Designing a minibinder against HypC

A histidine sits on a strand of the bacterial hydrogenase maturation factor HypC, offering a ring that can both accept close packing and form hydrogen bonds. It belongs to the site addressed here by a helical minibinder of 83 residues. Every structure and binding outcome below is a computed prediction, and none comes from an experiment.

The target sequence is: MCLGIPGRIVEISDPTRKLATIDVAGVRREVNVMCIEGDAPLDTLVGAWVLIHVGFAMSRIDEEEARATLDILAQMGEAEDEVAAMRASERMLGAER

The starting design is: SMRRRVERFIEELRRMAREVMKLAEDELLREAVRQVEEYLEELERKLEENDDEEVIAVLMMAARLSKELIKKLKEKFEREAAA

Predicted structure:
């Protein structure tokens, strides 16, 4: 299963183009919500948590899922930083090989 | 090799996106598919620029999520056409 980036819908910025403003960890982004649009008016999505990929809201999630996903992403970012540090160390040592 | 698996998978996704593009009659859907195609091109560039297996694995994860997006866009088109 692939992970998306969690964010919360703050407002519908362009209902015709299906665009909403999303809060992603304190940063505002514009995303397309066409994939999660149902029968209800778009503005009923305000306050909802969503998973974001390629500028699209992929699915609605609850706050508990959003927080769990953010925790996993933070762990992945920490692991990536450790790999980057190892790679930098290897470049310094690579002269021997 | 994992690189070759990711390359083939992304190429499959590009074919899927082109198929959805052919069926799209709505300019919003065509724009959406175009954005996905551009993202897939970016993944291919990153794959070419990186030899690190951990980075390649992350690119595969991103590609898998892109497959889900293509499927959702296709479903959205089919529902709107039926309505």
């Amino acid at each position: 299963m692939c992970l998306g980036i969690p964010g919360r819908i703050v407002e519908i910025s362009d209902p015709t183009r299906k665009l909403a403003t999303i809060d992603v960890a304190g940063v505002r982004r514009e995303v397309n919500v066409m994939c999660i649009e149902g029968d209800a008016p778009l503005d009923t999505l305000v306050g909802a948590w969503v998973l974001i990929h390629v500028g699209f809201a992929m699915s609605r999630i609850d706050e508990e899922e959003a927080r769990a996903t953010l925790d996993i992403l933070a762990q992945m970012g920490e692991a990536e930083d450790e790999v980057a540090a190892m790679r930098a160390s290897e470049r310094m040592l690579g002269a021997e090989r | 090799s994992m690189r070759r698996r990711v390359e083939r998978f992304i190429e499959e996704l590009r074919r899927m996106a082109r198929e959805v593009m052919k069926l799209a009659e709505d300019e919003l859907l065509r724009e959406a598919v175009r954005q996905v195609e551009e993202y897939l091109e970016e993944l291919e560039r990153k794959l070419e620029e990186n030899d690190d297996e951990e980075v390649i694995a992350v690119l595969m994860m991103a590609a898998r999520l892109s497959k889900e997006l293509i499927k959702k866009l296709k479903e959205k088109f089919e529902r709107e056409a039926a309505a």

The histidine is the target's H53, and the site also includes V54, F56 and M58, a helix carrying M34 and C35, and the charged residues R17, K18 and E37. The binder meets this surface with its second and third helices. All substitutions are in the binder, and each mutant is made from the best design so far and compared with it.

1. What happens with K to L at position 72 and K to R at position 76? Result: the mutant is predicted to bind much worse. Both lysines sit on the binder's third helix. K72 lies against the target's C35 and M58 and hydrogen bonds to the M58 backbone, while K76 touches the target's M34 and forms a salt bridge with its E37. Arginine keeps a positive charge, but leucine has no polar tip. The mutant cannot be placed reliably on the target, and this pair alone does not tell us which substitution is responsible.

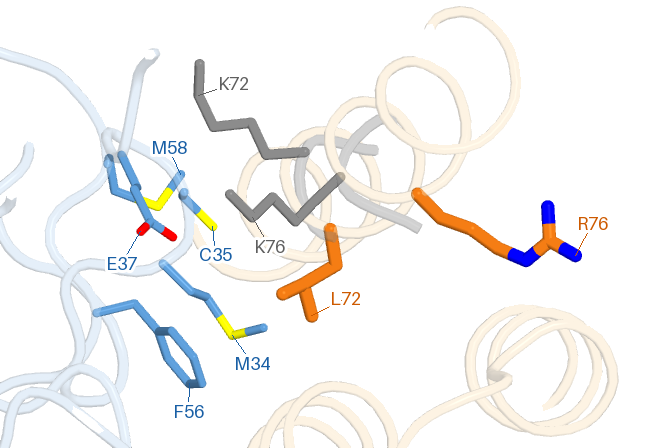
K to L at 72 and K to R at 76, laid onto the earlier pose near target M34, C35, E37 and M58, with old side chains gray, new ones orange and target residues blue. Each close-up shows one of several predicted models, with close polar atoms joined by dashes; the text follows the consensus of the predictions, so the two can differ.

2. How does L to W at position 73 fare? Result: the modelled interface deteriorates sharply. In the starting design, L73 on the third helix rests against the target's M34 and C35, a nonpolar patch suited to leucine. Tryptophan is also hydrophobic, but its broad, rigid rings may not fit the available space. No trustworthy bound arrangement emerges, so crowding remains an inference.

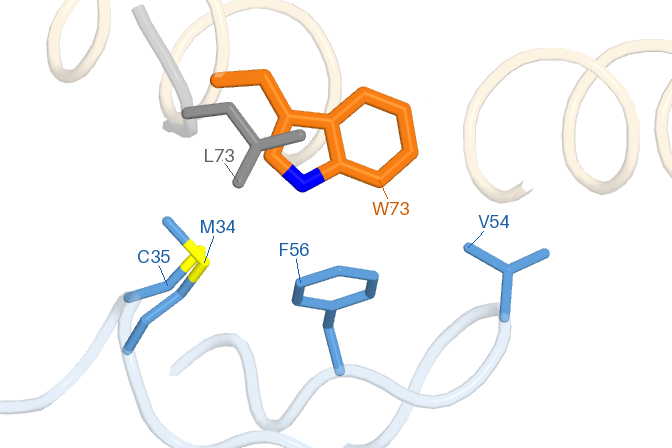
L to W at 73, with target M34, C35, V54 and F56.

3. What does K to P at position 72 do? Result: predicted binding is far worse. Proline can neither stretch along the target's C35 and M58 nor donate lysine's hydrogen bond to the M58 backbone. It also lacks the backbone NH that a helix relies on, so it may distort the third helix as well. The model finds no dependable way to dock this mutant.

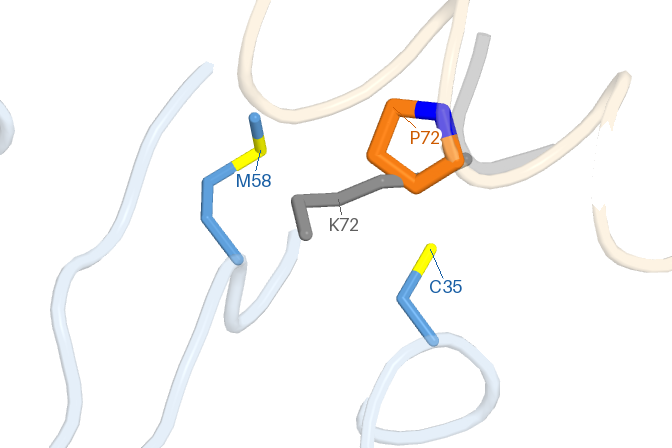
K to P at 72, laid onto the earlier pose beside target C35 and M58.

4. And K to L at position 72 on its own? Result: this mutant is also predicted to bind much worse. With K76 untouched, replacing K72 is enough to leave the binder without a reliable position on the target. Leucine is comfortable in helices and could suit the target's C35 and M58, which points to lysine's reach and its hydrogen bond as the missing features. The separate effect of arginine at 76 remains unknown.

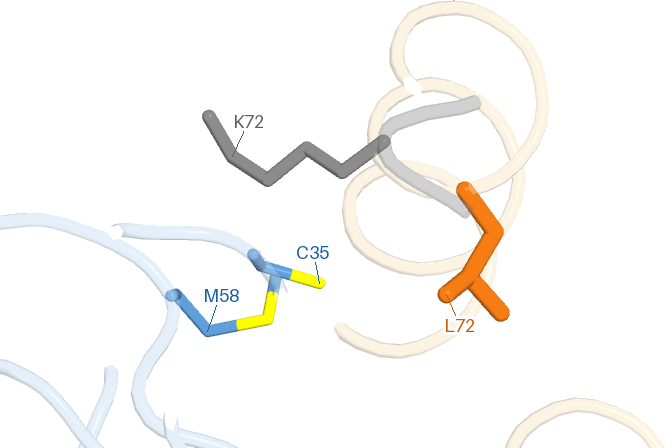
K to L at 72 alone, laid onto the earlier pose beside target C35 and M58.

5. What follows from L to Y at position 65 with S to N at position 66? Result: the modelled interface suffers a large deterioration. These neighbors on the third helix both meet the target's H53. L65 nestles against it and the target's C2, while S66 hydrogen bonds to it through both side chain and backbone. Both replacements are larger and might crowd the histidine, but the mutant's placement is too uncertain to show this, and neither is tested alone.

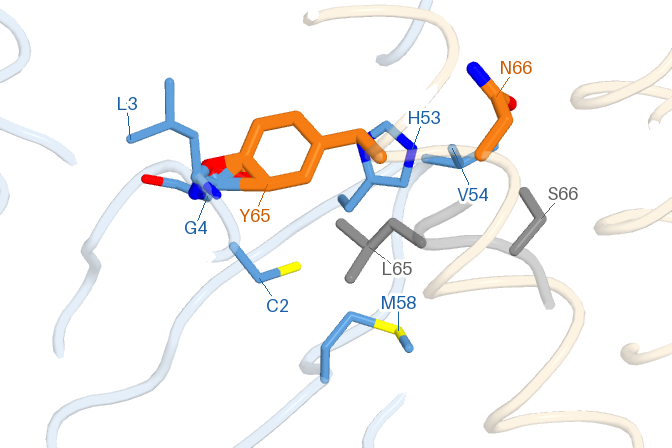
L to Y at 65 and S to N at 66, with target C2, H53, V54 and M58.

6. What is the effect of L to Y at position 28? Result: the mutant is predicted to bind worse. L28, on the binder's second helix, leans against the target's R17 and K18. Although these residues are charged, their long carbon stems offer a surface for leucine. The larger tyrosine ring may fit there less easily, though the model gives no firm arrangement in which to check.

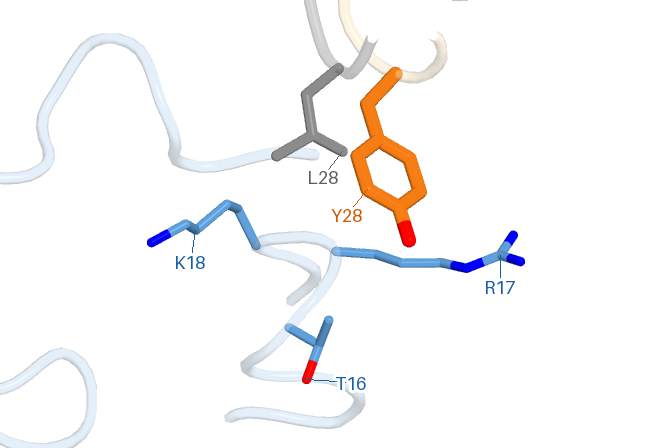
L to Y at 28, with target T16, R17 and K18.

7. How do L to H at position 65 and L to V at position 69 fare together? Result: the modelled interface becomes much worse. L65 adjoins the target's C2 and H53, and L69, one helical turn along, covers the target's hydrophobic V54, F56 and M58. Histidine brings polarity to the first spot, and valine shortens the side chain at the second. Either could weaken the packing, and the mutant has no well-defined docking position.

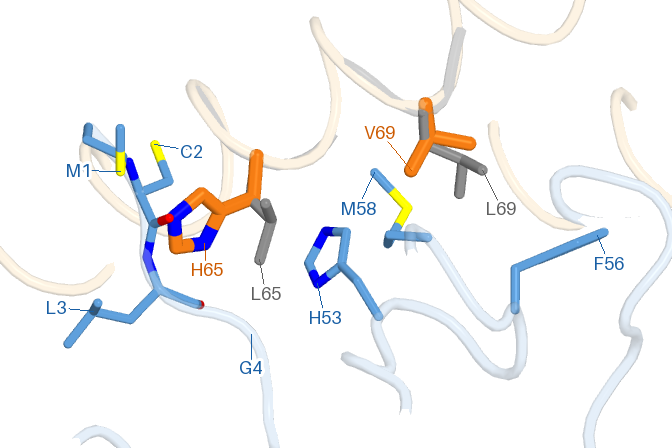
L to H at 65 and L to V at 69, laid onto the earlier pose near target C2, H53, F56 and M58.

8. What about L to V at position 73? Result: predicted binding is worse, though the drop is smaller than with tryptophan. Valine may fall short of the target's M34 and C35, which leucine reaches, and its branching near the backbone is less favorable in a helix. Again the binder cannot be placed with certainty. Since both a larger and a smaller hydrophobic residue lose ground, this position seems to depend on size and shape.

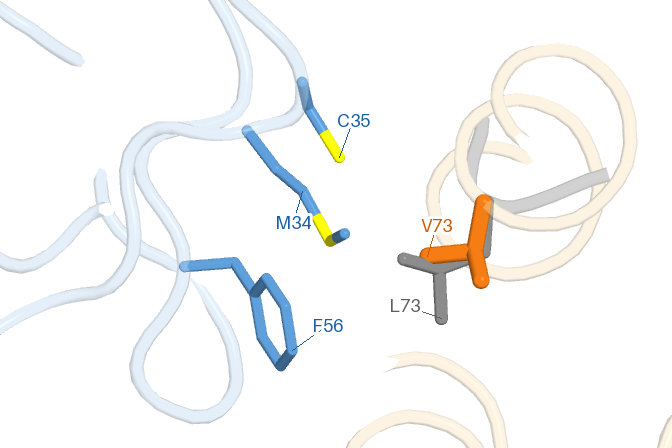
L to V at 73, with target M34, C35 and F56.

9. What does L to H at position 65 do alone? Result: the modelled interface deteriorates. The leucine that met the target's C2 and H53 becomes a flat, polar ring, and no dependable complex emerges. Tyrosine, tried here in a pair, shares some of that character, so a flexible aliphatic side chain may suit the spot better. The loss is smaller than in mutant 7, suggesting that valine at 69 adds a cost of its own in that combination.

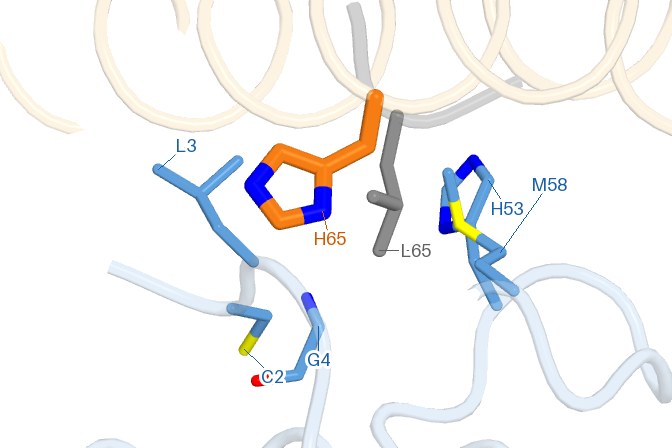
L to H at 65, with target C2, L3, G4, H53 and M58.

10. How does K to F at position 72 turn out? Result: the mutant is predicted to bind far worse. Phenylalanine offers plenty of nonpolar surface for the target's C35 and M58, but it cannot donate a hydrogen bond to the M58 backbone, and the docking is again unresolved. Leucine, proline and phenylalanine differ greatly in shape, yet all lack lysine's long, flexible chain and charged tip, the likeliest common explanation.

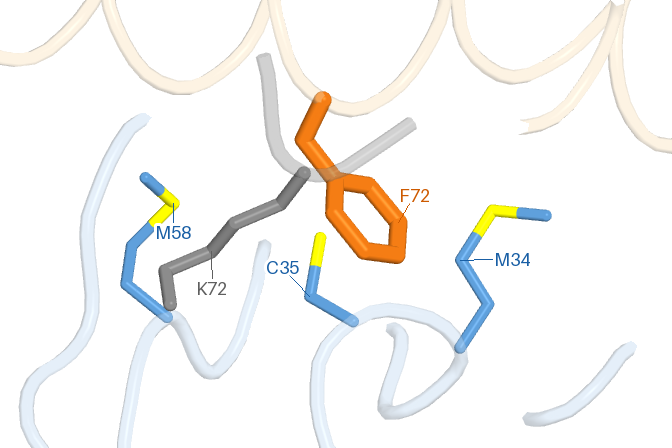
K to F at 72, with target M34, C35 and M58.

11. What happens with A to Q at position 62? Result: the mutant is predicted to bind better, and it becomes the best design so far. This third-helix position only grazes the target's H53, whether it holds alanine or the longer, polar glutamine. Elsewhere, the binder's L28 loses contact with the target's R17, and its L73 with the target's M34. The contacts do not explain the gain. Q62 is carried forward.

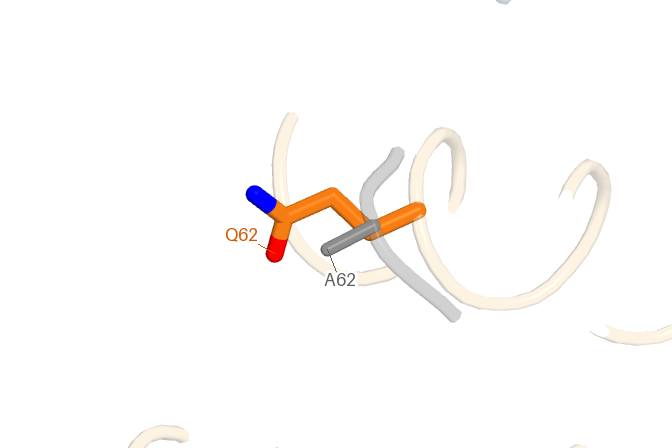
A to Q at 62, with no target residue close enough to be drawn.

12. What comes of A to L at position 17 with V to H at position 58? Result: the modelled interface improves greatly, making this the best design so far. Neither position, on the binder's first and third helices respectively, keeps a consistent contact with the target before or after. The binder nevertheless shifts: its L28 regains the target's R17, and its L29 and A32 now meet the target's M34. Meanwhile, the backbone of binder S66 loses its hydrogen bond to target H53, and binder K76 loses one to the target's M34 backbone. The substitutions may act indirectly, by adjusting how the helices sit together, but neither can be credited alone. Both are kept alongside Q62.

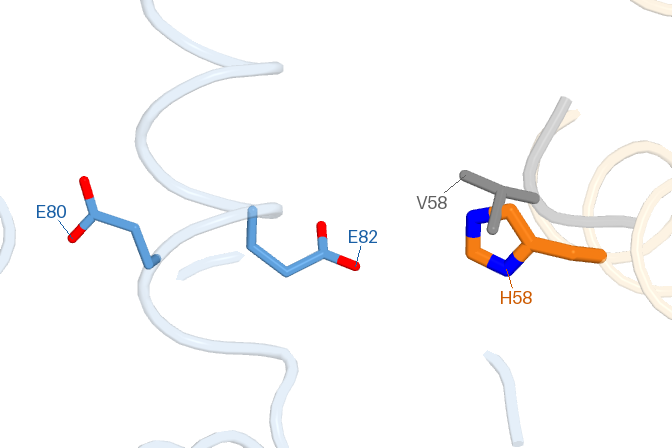
V to H at 58, with target E80 and E82.

13. What do E to R at position 54 and E to R at position 68 do? Result: predicted binding falls far below the best design so far. On the binder's third helix, E54 has no lasting contact with the target, and E68 only brushes the target's M58. Reversing both charges could disturb the binder's own electrostatics or its approach to the target. The mutant has no reliable placement, and the old contacts offer little explanation.

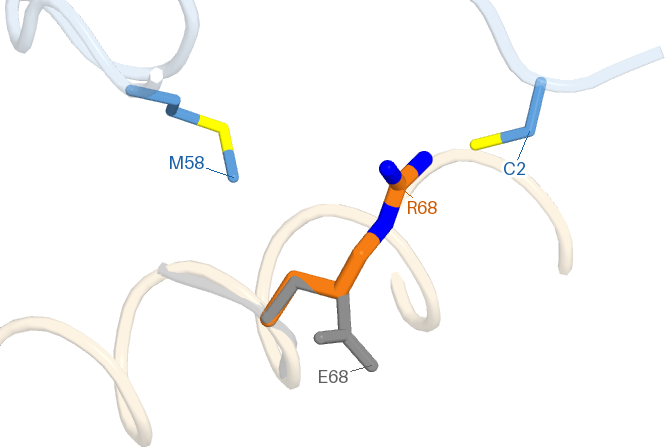
E to R at 68, laid onto the earlier pose near target C2 and M58.

14. How does E to R at position 54 fare with S to D at position 66? Result: the modelled interface deteriorates heavily. Position 54 still has no regular target partner, and aspartate at 66 hydrogen bonds to the target's H53 as serine does. The surrounding packing changes, however. Binder L28 picks up target M34, but A32 loses it, L65 loses target M58, and L69 loses target V54. Keeping a hydrogen bond is evidently not enough. A larger, charged residue beside the histidine may unsettle its neighbors, but the arginine could also be responsible.

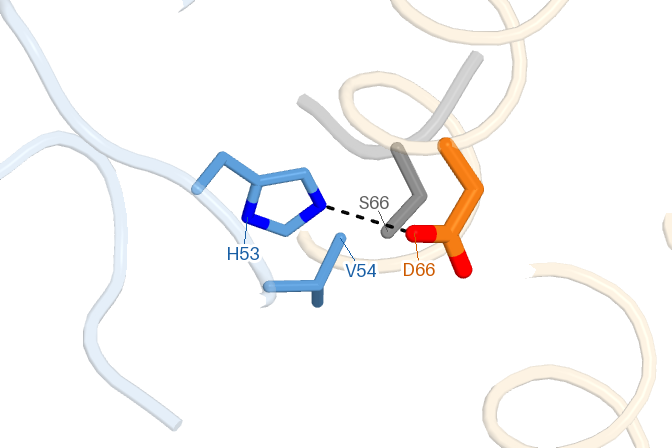
S to D at 66, with target H53 and V54.

15. What about Y to H at position 39 with E to R at position 68? Result: the mutant is predicted to bind much worse. Histidine at 39, on the second helix, touches the target's H53 and V54 just as tyrosine does, and position 68 remains at the fringe of the target's M58. The binder moves, though, and its S66 recovers the backbone hydrogen bond to H53. Its Q35 loses both a hydrogen bond to the target's V54 backbone and contact with F56, while its L65 leaves M58. These losses plausibly outweigh the gain, but they cannot be assigned to either substitution.

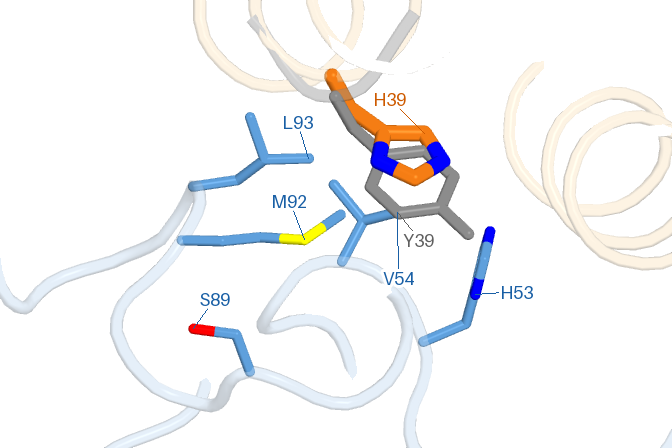
Y to H at 39, with target H53, V54, S89, M92 and L93.

16. What does R to L at position 64 do? Result: predicted binding is essentially unchanged. R64, on the third helix, touches the target's C2 in the starting design but has no stable partner in the best design so far. Leucine makes a contact with that cysteine, a reasonable nonpolar pairing, and the backbone of binder S66 again hydrogen bonds to target H53. These additions bring no clear benefit, so the arginine stays.

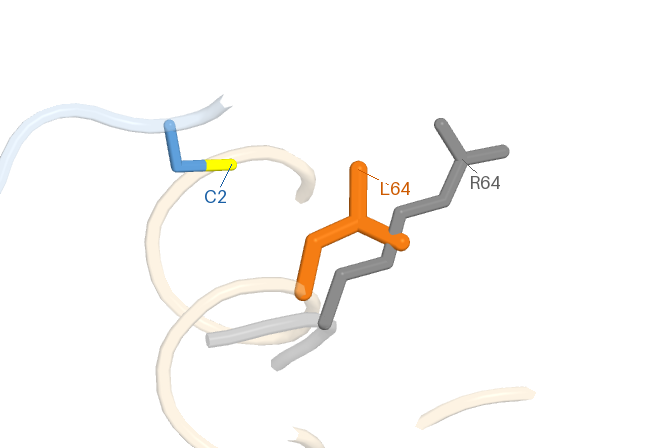
R to L at 64, with target C2.

The best design overall is mutant 12, which carries A to L at position 17, V to H at position 58 and A to Q at position 62. It is predicted to bind far better than the starting design, and its interface is modelled with confidence.

Its sequence is: SMRRRVERFIEELRRMLREVMKLAEDELLREAVRQVEEYLEELERKLEENDDEEVIAHLMMQARLSKELIKKLKEKFEREAAA

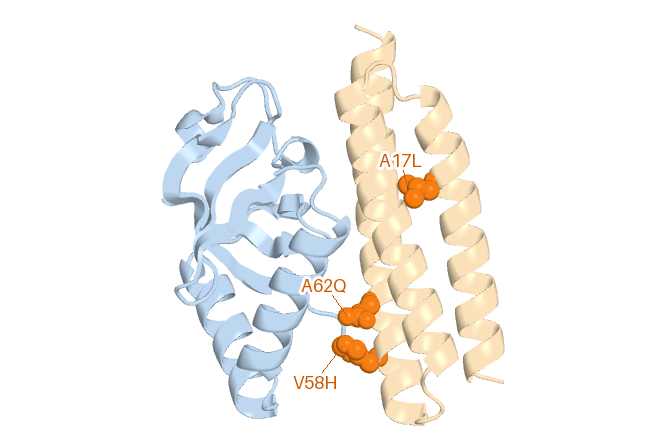
The whole final complex, with the target pale blue, the binder pale orange and the side chains that differ from the start as orange spheres.

What does HypC want from a binder? The predictions favor a row of leucines on the third helix: L65 against the target's H53 and M58, L69 over V54, F56 and M58, and L73 against M34, C35 and F56. They strongly favor lysine at 72, which combines nonpolar contact with a hydrogen bond to the target's M58 backbone. The best model also has a small hydrogen-bonding serine at 66 beside the target's H53, and a positive K76 paired with the target's E37, though neither is tested alone.

On the second helix, the favored design places L28 against the target's R17, and the nonpolar L29 and A32 against its M34. Binder E31 forms a salt bridge with R17, Q35 hydrogen bonds to the target's V54 backbone, and Y39 lies against H53 and V54. Further support comes from binder M61 at the target's M1 and C2.

The predictions argue against nonpolar residues or proline at 72, tryptophan or valine at 73, and the rings tried at 28 and 65. Charge reversals at 54 and 68 also warrant caution, although they appear only in pairs. The modelled gains come from keeping the main contact residues and changing positions at or beyond the edge of the interface, with L17 and H58 together on top of Q62.